Researcher: The site's only cysteine lies on a strand of the bacterial cell shape determination protein CcmA, between a phenylalanine and a methionine.

The target sequence is: MFGNQNKEEKTEQPVNGGNTVNILGEGTSIEGDVKTDSDIRIDGNIKGTIDSQAKIVVGKSGKIEGDISCINADISGTITGELRVQEMLFLKSSAVIEGDITAIKLVVEAGAQFNGNCQMGTKEVRQSNESGSGKKEKQQGNASLKKEAS

The starting minibinder is: SGLNVSVEFKPGEPVPEKKAERLIKTILKIAESQKGENAARLRKAAKELKERVEKNGPQSPKLILEAKPN

Here is the predicted structure of the unmutated complex.
Amino acid sequence: MFGNQNKEEKTEQPVNGGNTVNILGEGTSIEGDVKTDSDIRIDGNIKGTIDSQAKIVVGKSGKIEGDISCINADISGTITGELRVQEMLFLKSSAVIEGDITAIKLVVEAGAQFNGNCQMGTKEVRQSNESGSGKKEKQQGNASLKKEAS
Amino acid sequence: SGLNVSVEFKPGEPVPEKKAERLIKTILKIAESQKGENAARLRKAAKELKERVEKNGPQSPKLILEAKPN
């Protein structure tokens, strides 16, 4: 009788894998702003703004029109607009990007299509220079500008 | 310089010609956003990729770009 096979688990908790993954399935459409602290997978259509403090995964059927901000992104679908990724952006073979991208690291598989402007590295963000409270942003801005000159 | 540019080739699964051509076009499009030697490196990578695909047939190339830290 030891252990914790009591009245919980499995069937009653909506979350059993430990963490919730946000999934917008094929056939789902959203117009508006999406904010999440968690990873999100998008297989449907979104028009508007998406802000994740984690990873965004866009499946082959996913289509996003608007502005996207996240830490890491893995793209197999279509994005039209601006995609700002703080660390790594991975464009898989079926990805189609129309617009501007920003990342520190960019990986592009054969087959991916990109049309727009690409900014590599950390660029000084006007709002992130709130001095004293932001911490290290000023340092990153300087490094980016210096390396472009050569 | 400001940008590390490399093209990796994974053995195994070859890609169709048009996927390699799309990657070449993407590299050249990214080069249009760069200046100076970074643009030149990207254009050189695209040319080398084109030559390798023509000589060696199907491969699985991917582009890896990384901004140098300060």

How does it sit?

Modeller: A computer model predicts all the structures and outcomes here, and nothing is measured in a lab. Residues numbered up to 70 are the binder's, and higher ones are the target's. The binder's second strand pairs with the target backbone from Ile104 to Ala110, while its first helix lies along Ala110 to Cys118.

Researcher: What comes of K19D, R22I, R43Y and L65V together?

Modeller: The variant is predicted to be advantageous and becomes the running best. On the binder's helix, Asp19 keeps the backbone hydrogen bond to Gly111, and Ile22 still meets Gly111 and Gln113. Tyr43, on the second helix, has no lasting target contact. The smaller Val65 keeps its strand pairing with Leu106 but now nestles only against Met120, which Ala67 leaves. No single mutation can take the credit.

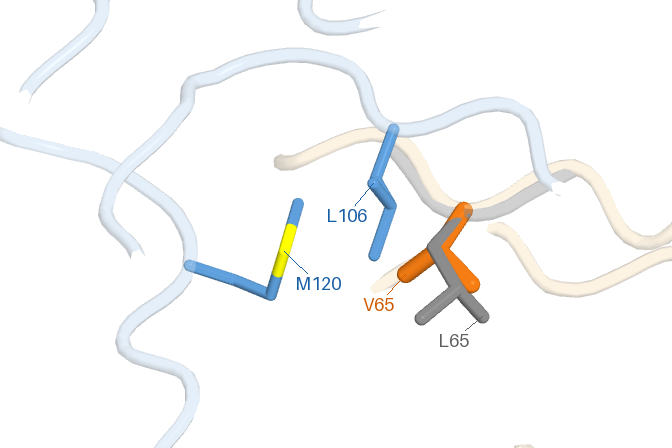
L65V beside target Leu106 and Met120, with the old side chain gray, the new one orange and target residues blue. These views use one predicted model apiece and draw its polar contacts as dashes; only those that persist from model to model count as bonds in the text.

Researcher: What about K29H with L63Q?

Modeller: That is predicted to be severely damaging, and no reliable binding arrangement emerges. Binder Lys29 had touched Phe114 and hydrogen-bonded to Asn115, while Leu63 lay against Val108. A polar glutamine may suit that greasy spot poorly.

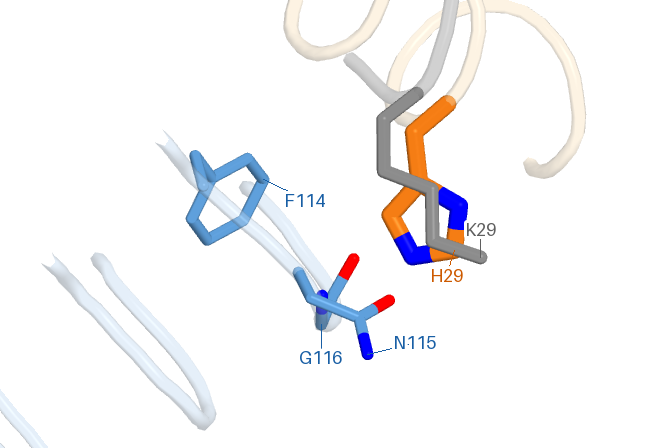
K29H near target Phe114, Asn115 and Gly116, with the variant overlaid on the earlier pose.

Researcher: And L3R, I22Y, T26P and L63F?

Modeller: They are expected to hurt badly. Pro26 touches Val108 but cannot make threonine's hydrogen bond to the Ala112 backbone, and proline tends to disrupt helices. Arg3 gives up Met120, and Tyr22 only grazes the target. Phe63 keeps its strand pairing, but the binder shifts and Asp19 loses Ala110 and Gly111.

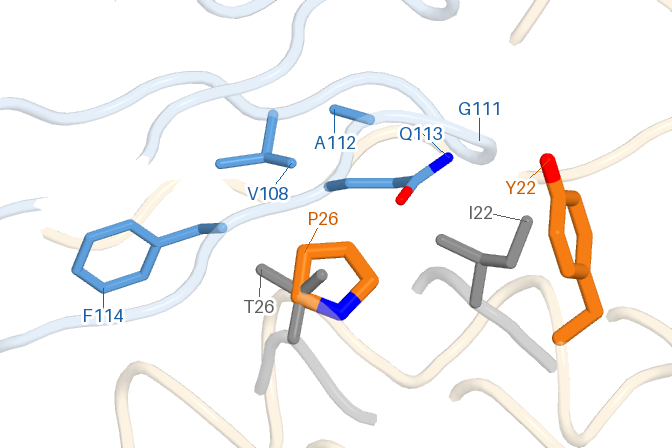
T26P and I22Y with target Val108 and Gly111 through Phe114.

Researcher: How do I64D and V65N fare?

Modeller: The pair is predicted to weaken binding sharply, leaving the binder's placement uncertain. These strand residues had covered target Val107 and Met120. Aspartate and asparagine are polar and form strands less readily, so both packing and pairing may suffer.

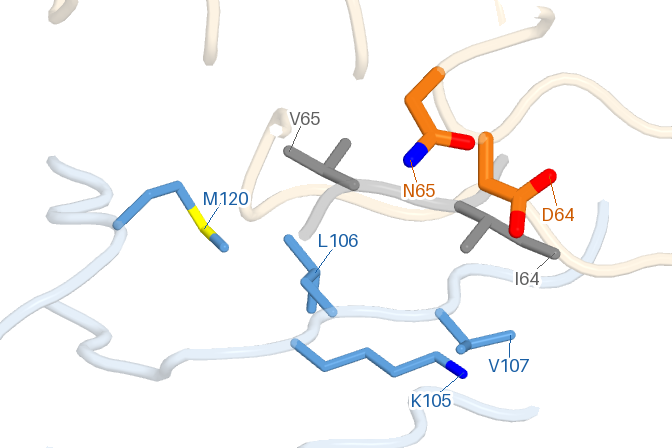
V65N and I64D near target Leu106, Val107 and Met120, with the variant overlaid on the earlier pose.

Researcher: What does K29I do alone?

Modeller: It is predicted to be neutral, so Lys29 stays. Isoleucine still touches Phe114 and Asn115 without the hydrogen bond to Asn115, which suggests that bond is dispensable.

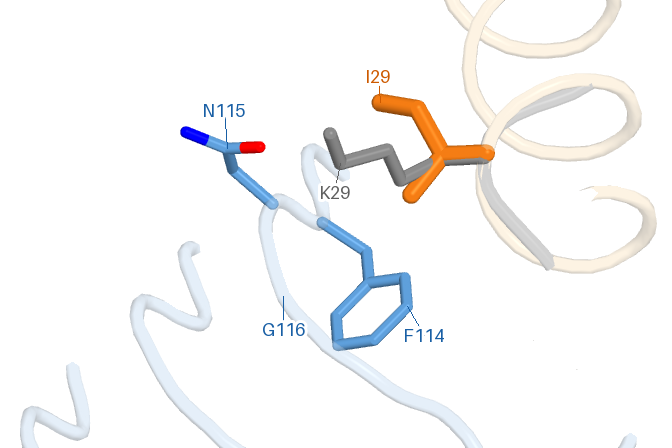
K29I beside target Phe114 and Asn115, with the old binder overlaid on the new pose.

Researcher: And T26H with K62T?

Modeller: This variant is predicted to be strongly deleterious. His26 hydrogen-bonds to the backbones of Ala112 and Phe114, and strand position 62 trades Val107 for Glu109. However, Asp19 loses its bond to Gly111, and Ile22 leaves Gly111 and Gln113. The larger histidine may prop that end of the helix away.

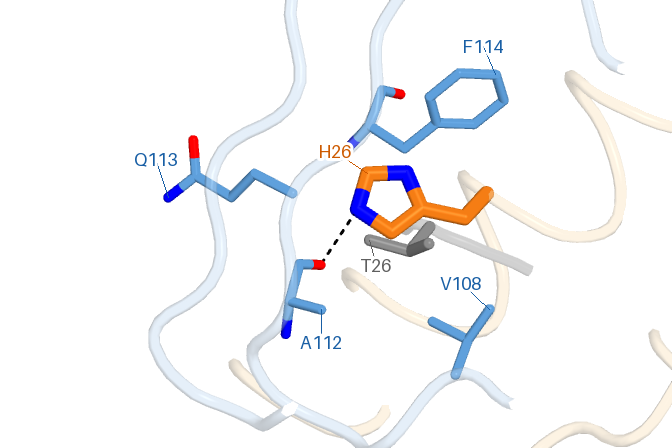
T26H with target Ala112, Gln113 and Phe114.

Researcher: What happens with L3N and V15L?

Modeller: They are expected to hurt greatly, and the model finds no convincing complex. Leu3, on the binder's first strand, had touched Met120, and loop residue Val15 had touched Ala110. Lost hydrophobic contact or crowding in the loop could be responsible.

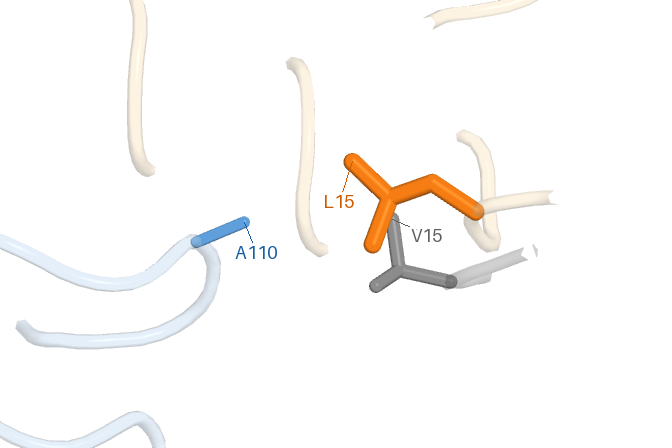
V15L near target Ala110.

Researcher: How about K29F and Q34A?

Modeller: A large weakening of binding is predicted. Phe29 still meets Phe114 and Asn115, though without a hydrogen bond. In the loop after the helix, Gln34 had bonded to the Cys118 backbone, and alanine offers no lasting contact in exchange. The binder shifts, perhaps for want of an anchor there.

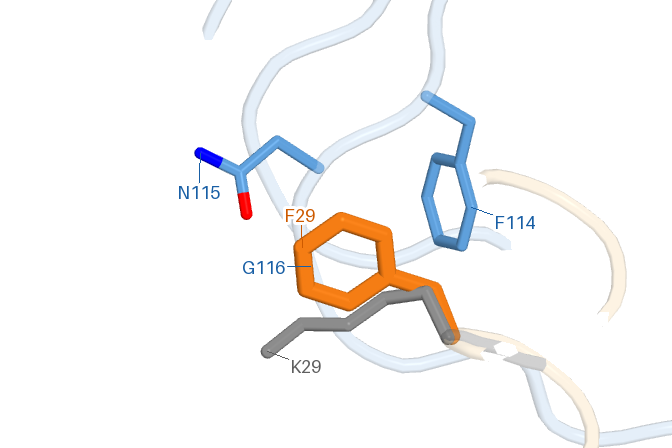
K29F beside target Phe114 and Asn115, with the old binder overlaid on the new pose.

Researcher: And T26Y with V65A?

Modeller: That is predicted to be very damaging, with no dependable placement of the binder. Tyrosine may be too bulky for threonine's place by Ala112 and Phe114, and alanine may be too short to reach Met120.

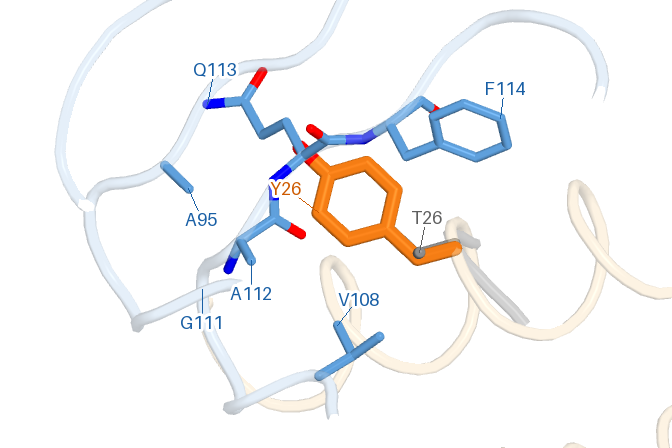
T26Y near target Val108, Ala112 and Phe114, with the variant overlaid on the earlier pose.

Researcher: What does E32K do?

Modeller: It is predicted to be beneficial and joins the running best. Neither side chain at this helix position holds a target contact, but nearby Lys29 gains a hydrogen bond to the Phe114 backbone. The charge reversal may act indirectly, though the contacts don't establish how.

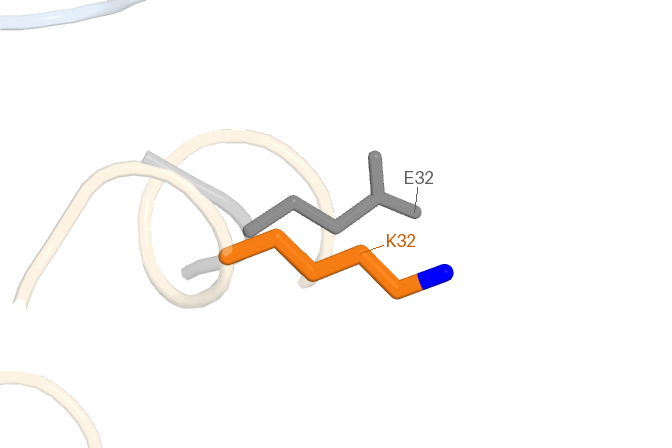
E32K, with no target residue close enough to draw.

Researcher: What of L23H, S33R, P61Y and L63F?

Modeller: Together they are predicted to weaken binding greatly. Helix residue His23 adds a bond to the Ala112 backbone, and Tyr61 and Phe63 keep their backbone pairing with Ala110 and Val108. But Arg33 loses serine's bond to the Cys118 backbone, while Asp19 and Ile22 come off Gly111. The larger side chains may unseat the helix at both ends.

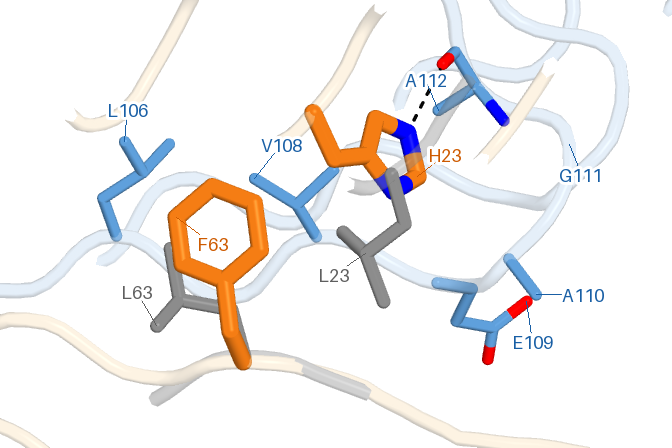
L23H and L63F with target Val108, Ala110 and Ala112.

Researcher: And S33P, P61H, L63I and E66Q?

Modeller: The set is predicted to be highly deleterious. Pro33 loses the Cys118 bond and may distort the helix, whose Ile22 and Ile30 leave Gly111 and Phe114. His61 keeps the backbone bond to Ala110 but not proline's snug fit. Ile63 and Gln66 preserve the contacts with Val108 and Lys105.

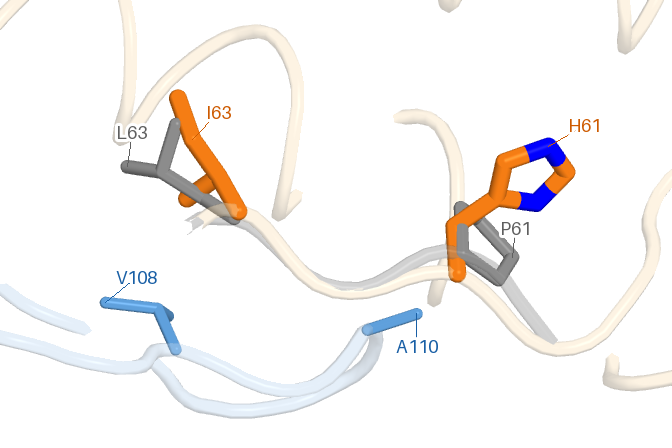
L63I and P61H beside target Val108 and Ala110.

Researcher: How do Q34F and N56Y fare?

Modeller: They are expected to help, and both enter the running best. Phe34 exchanges glutamine's hydrogen bond for packing against Cys118 and Met120, whose sulfur-containing side chains suit an aromatic ring. Ser33 gains a bond to Asn117 and Leu23 reaches Glu109, although Ile22 leaves Gln113 and both Thr26 and Lys29 loosen from Phe114. Tyr56, on the second helix, stays clear of the target, so Phe34 is the likelier cause, but it isn't tried alone.

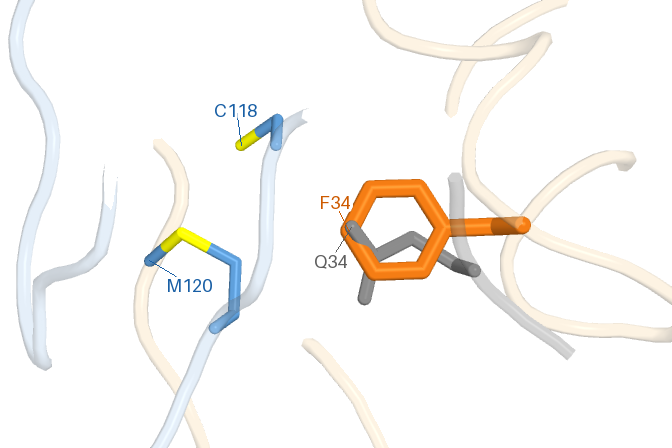
Q34F with target Cys118 and Met120.

Researcher: What about L3F?

Modeller: It is predicted to be tolerated, with no clear gain, so Leu3 remains. Phenylalanine meets Met120 as leucine does, while Phe34 picks up Gln119 and Ala67 leaves Met120. Either hydrophobic side chain seems to serve.

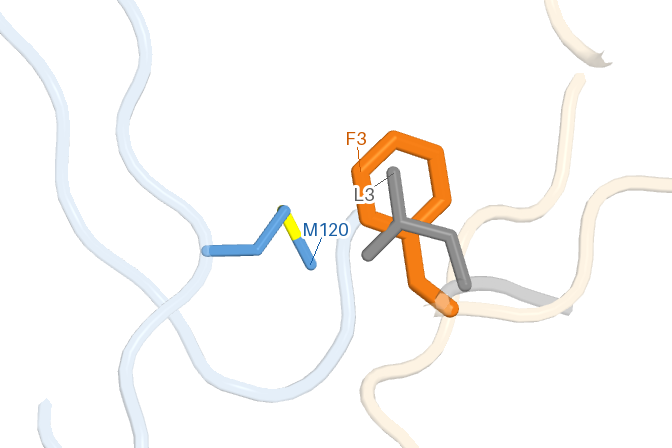
L3F beside target Met120, with the old binder overlaid on the new pose.

Researcher: And F34L, K62R, L63I and E66F?

Modeller: This variant is expected to hurt severely. Arg62 forms a salt bridge with Glu109, and Ile63 and Phe66 retain Val108 and Lys105. Yet Leu34 only brushes Cys118 and Met120, and Ser33 loses its bond to Asn117. Leucine may lack the reach to anchor this loop.

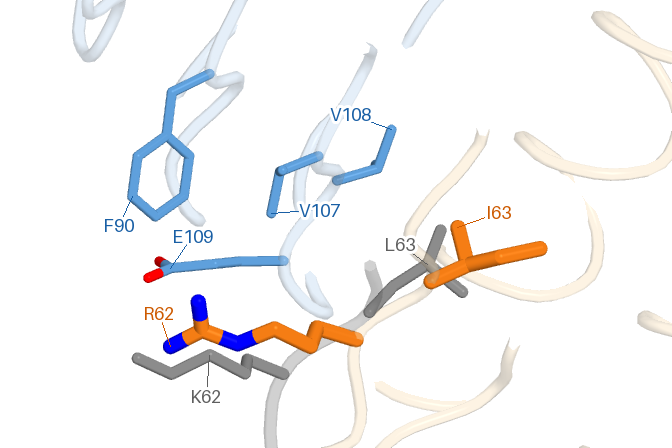
L63I and K62R with target Val107, Val108 and Glu109.

Researcher: What do S6R and K29R do?

Modeller: They are predicted to be neutral and are not kept. Position 6, on the first strand, has no lasting target contact either way. Arg29 rests against Asn115, which lysine now only skims, to no apparent benefit.

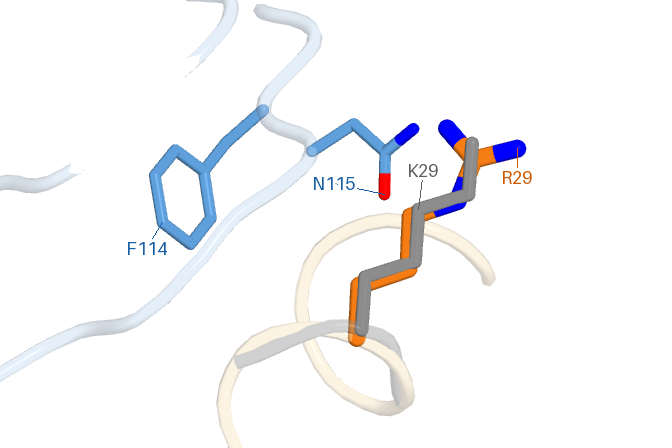
K29R beside target Phe114 and Asn115.

Researcher: And V65F on its own?

Modeller: It is predicted to be severely damaging. The ring keeps the strand pairing and touches Leu106 and Cys118 as well as Met120, but binder Leu63 loses its packing with Val108 and Leu23 leaves Glu109. The added bulk probably wedges its neighbours off the target.

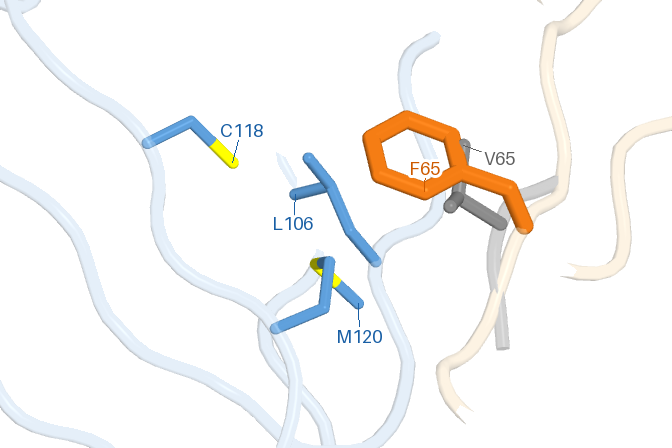
V65F among target Leu106, Cys118 and Met120.

Researcher: What about L63M with I64Y?

Modeller: The pair is predicted to weaken binding. Met63 still pairs with Val108 and lies against it, Tyr64 still covers Val107, and Lys62 gains Glu109. These contacts don't explain the decline.

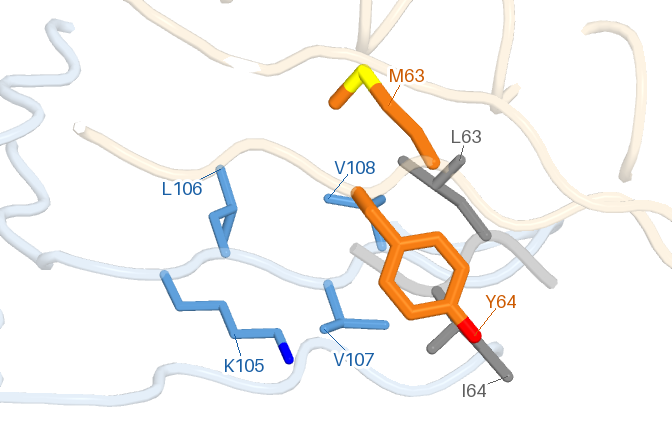
L63M and I64Y with target Val107 and Val108.

Researcher: Which design comes out best overall?

Modeller: The one carrying K19D, R22I, E32K, Q34F, R43Y, N56Y and L65V. It is predicted to bind far better than the start, with a confidently modelled interface.

Its sequence is: SGLNVSVEFKPGEPVPEKDAEILIKTILKIAKSFKGENAARLYKAAKELKERVEKYGPQSPKLIVEAKPN

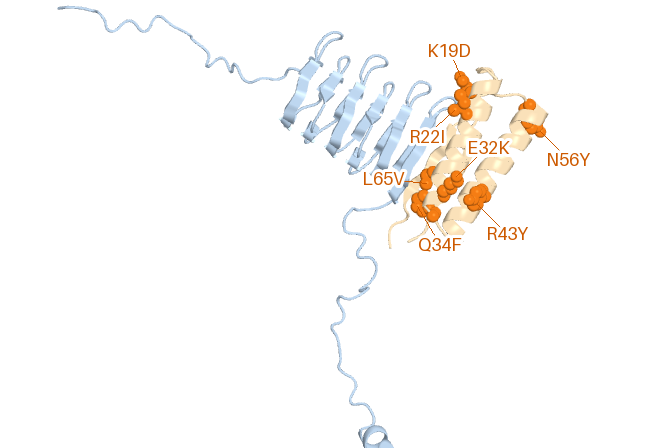
The final complex, with the target pale blue, the binder pale orange and side chains that differ from the start as orange spheres.

Researcher: So what does this target want from a binder?

Modeller: The predictions favor backbone pairing from binder Pro61, Leu63, Val65 and Ala67 to target Ala110, Val108, Leu106 and Ile104. That strand does best with modest hydrophobic side chains: leucine at 63, isoleucine at 64 and valine at 65. Around target Cys118 and Met120, they favor phenylalanine at 34, supported by Ile30 and by leucine or phenylalanine at 3.

On the helix, they favor Asp19 and Ile22 close to target Gly111, Leu23 over Val108 and Ala110, and small hydroxyl residues at 26 and 33 that bond to the Ala112 and Cys118 backbones. Lysine is preferred to glutamate at 32, while 29 accepts lysine, arginine or isoleucine.

The clearest thing to avoid is phenylalanine at 65. Proline or bulky residues at 26 and 33, and polar residues at 63 to 65, also look unfavorable, though each appears only alongside other mutations. A new hydrogen bond or salt bridge is no guarantee of better predicted binding when existing contacts come loose.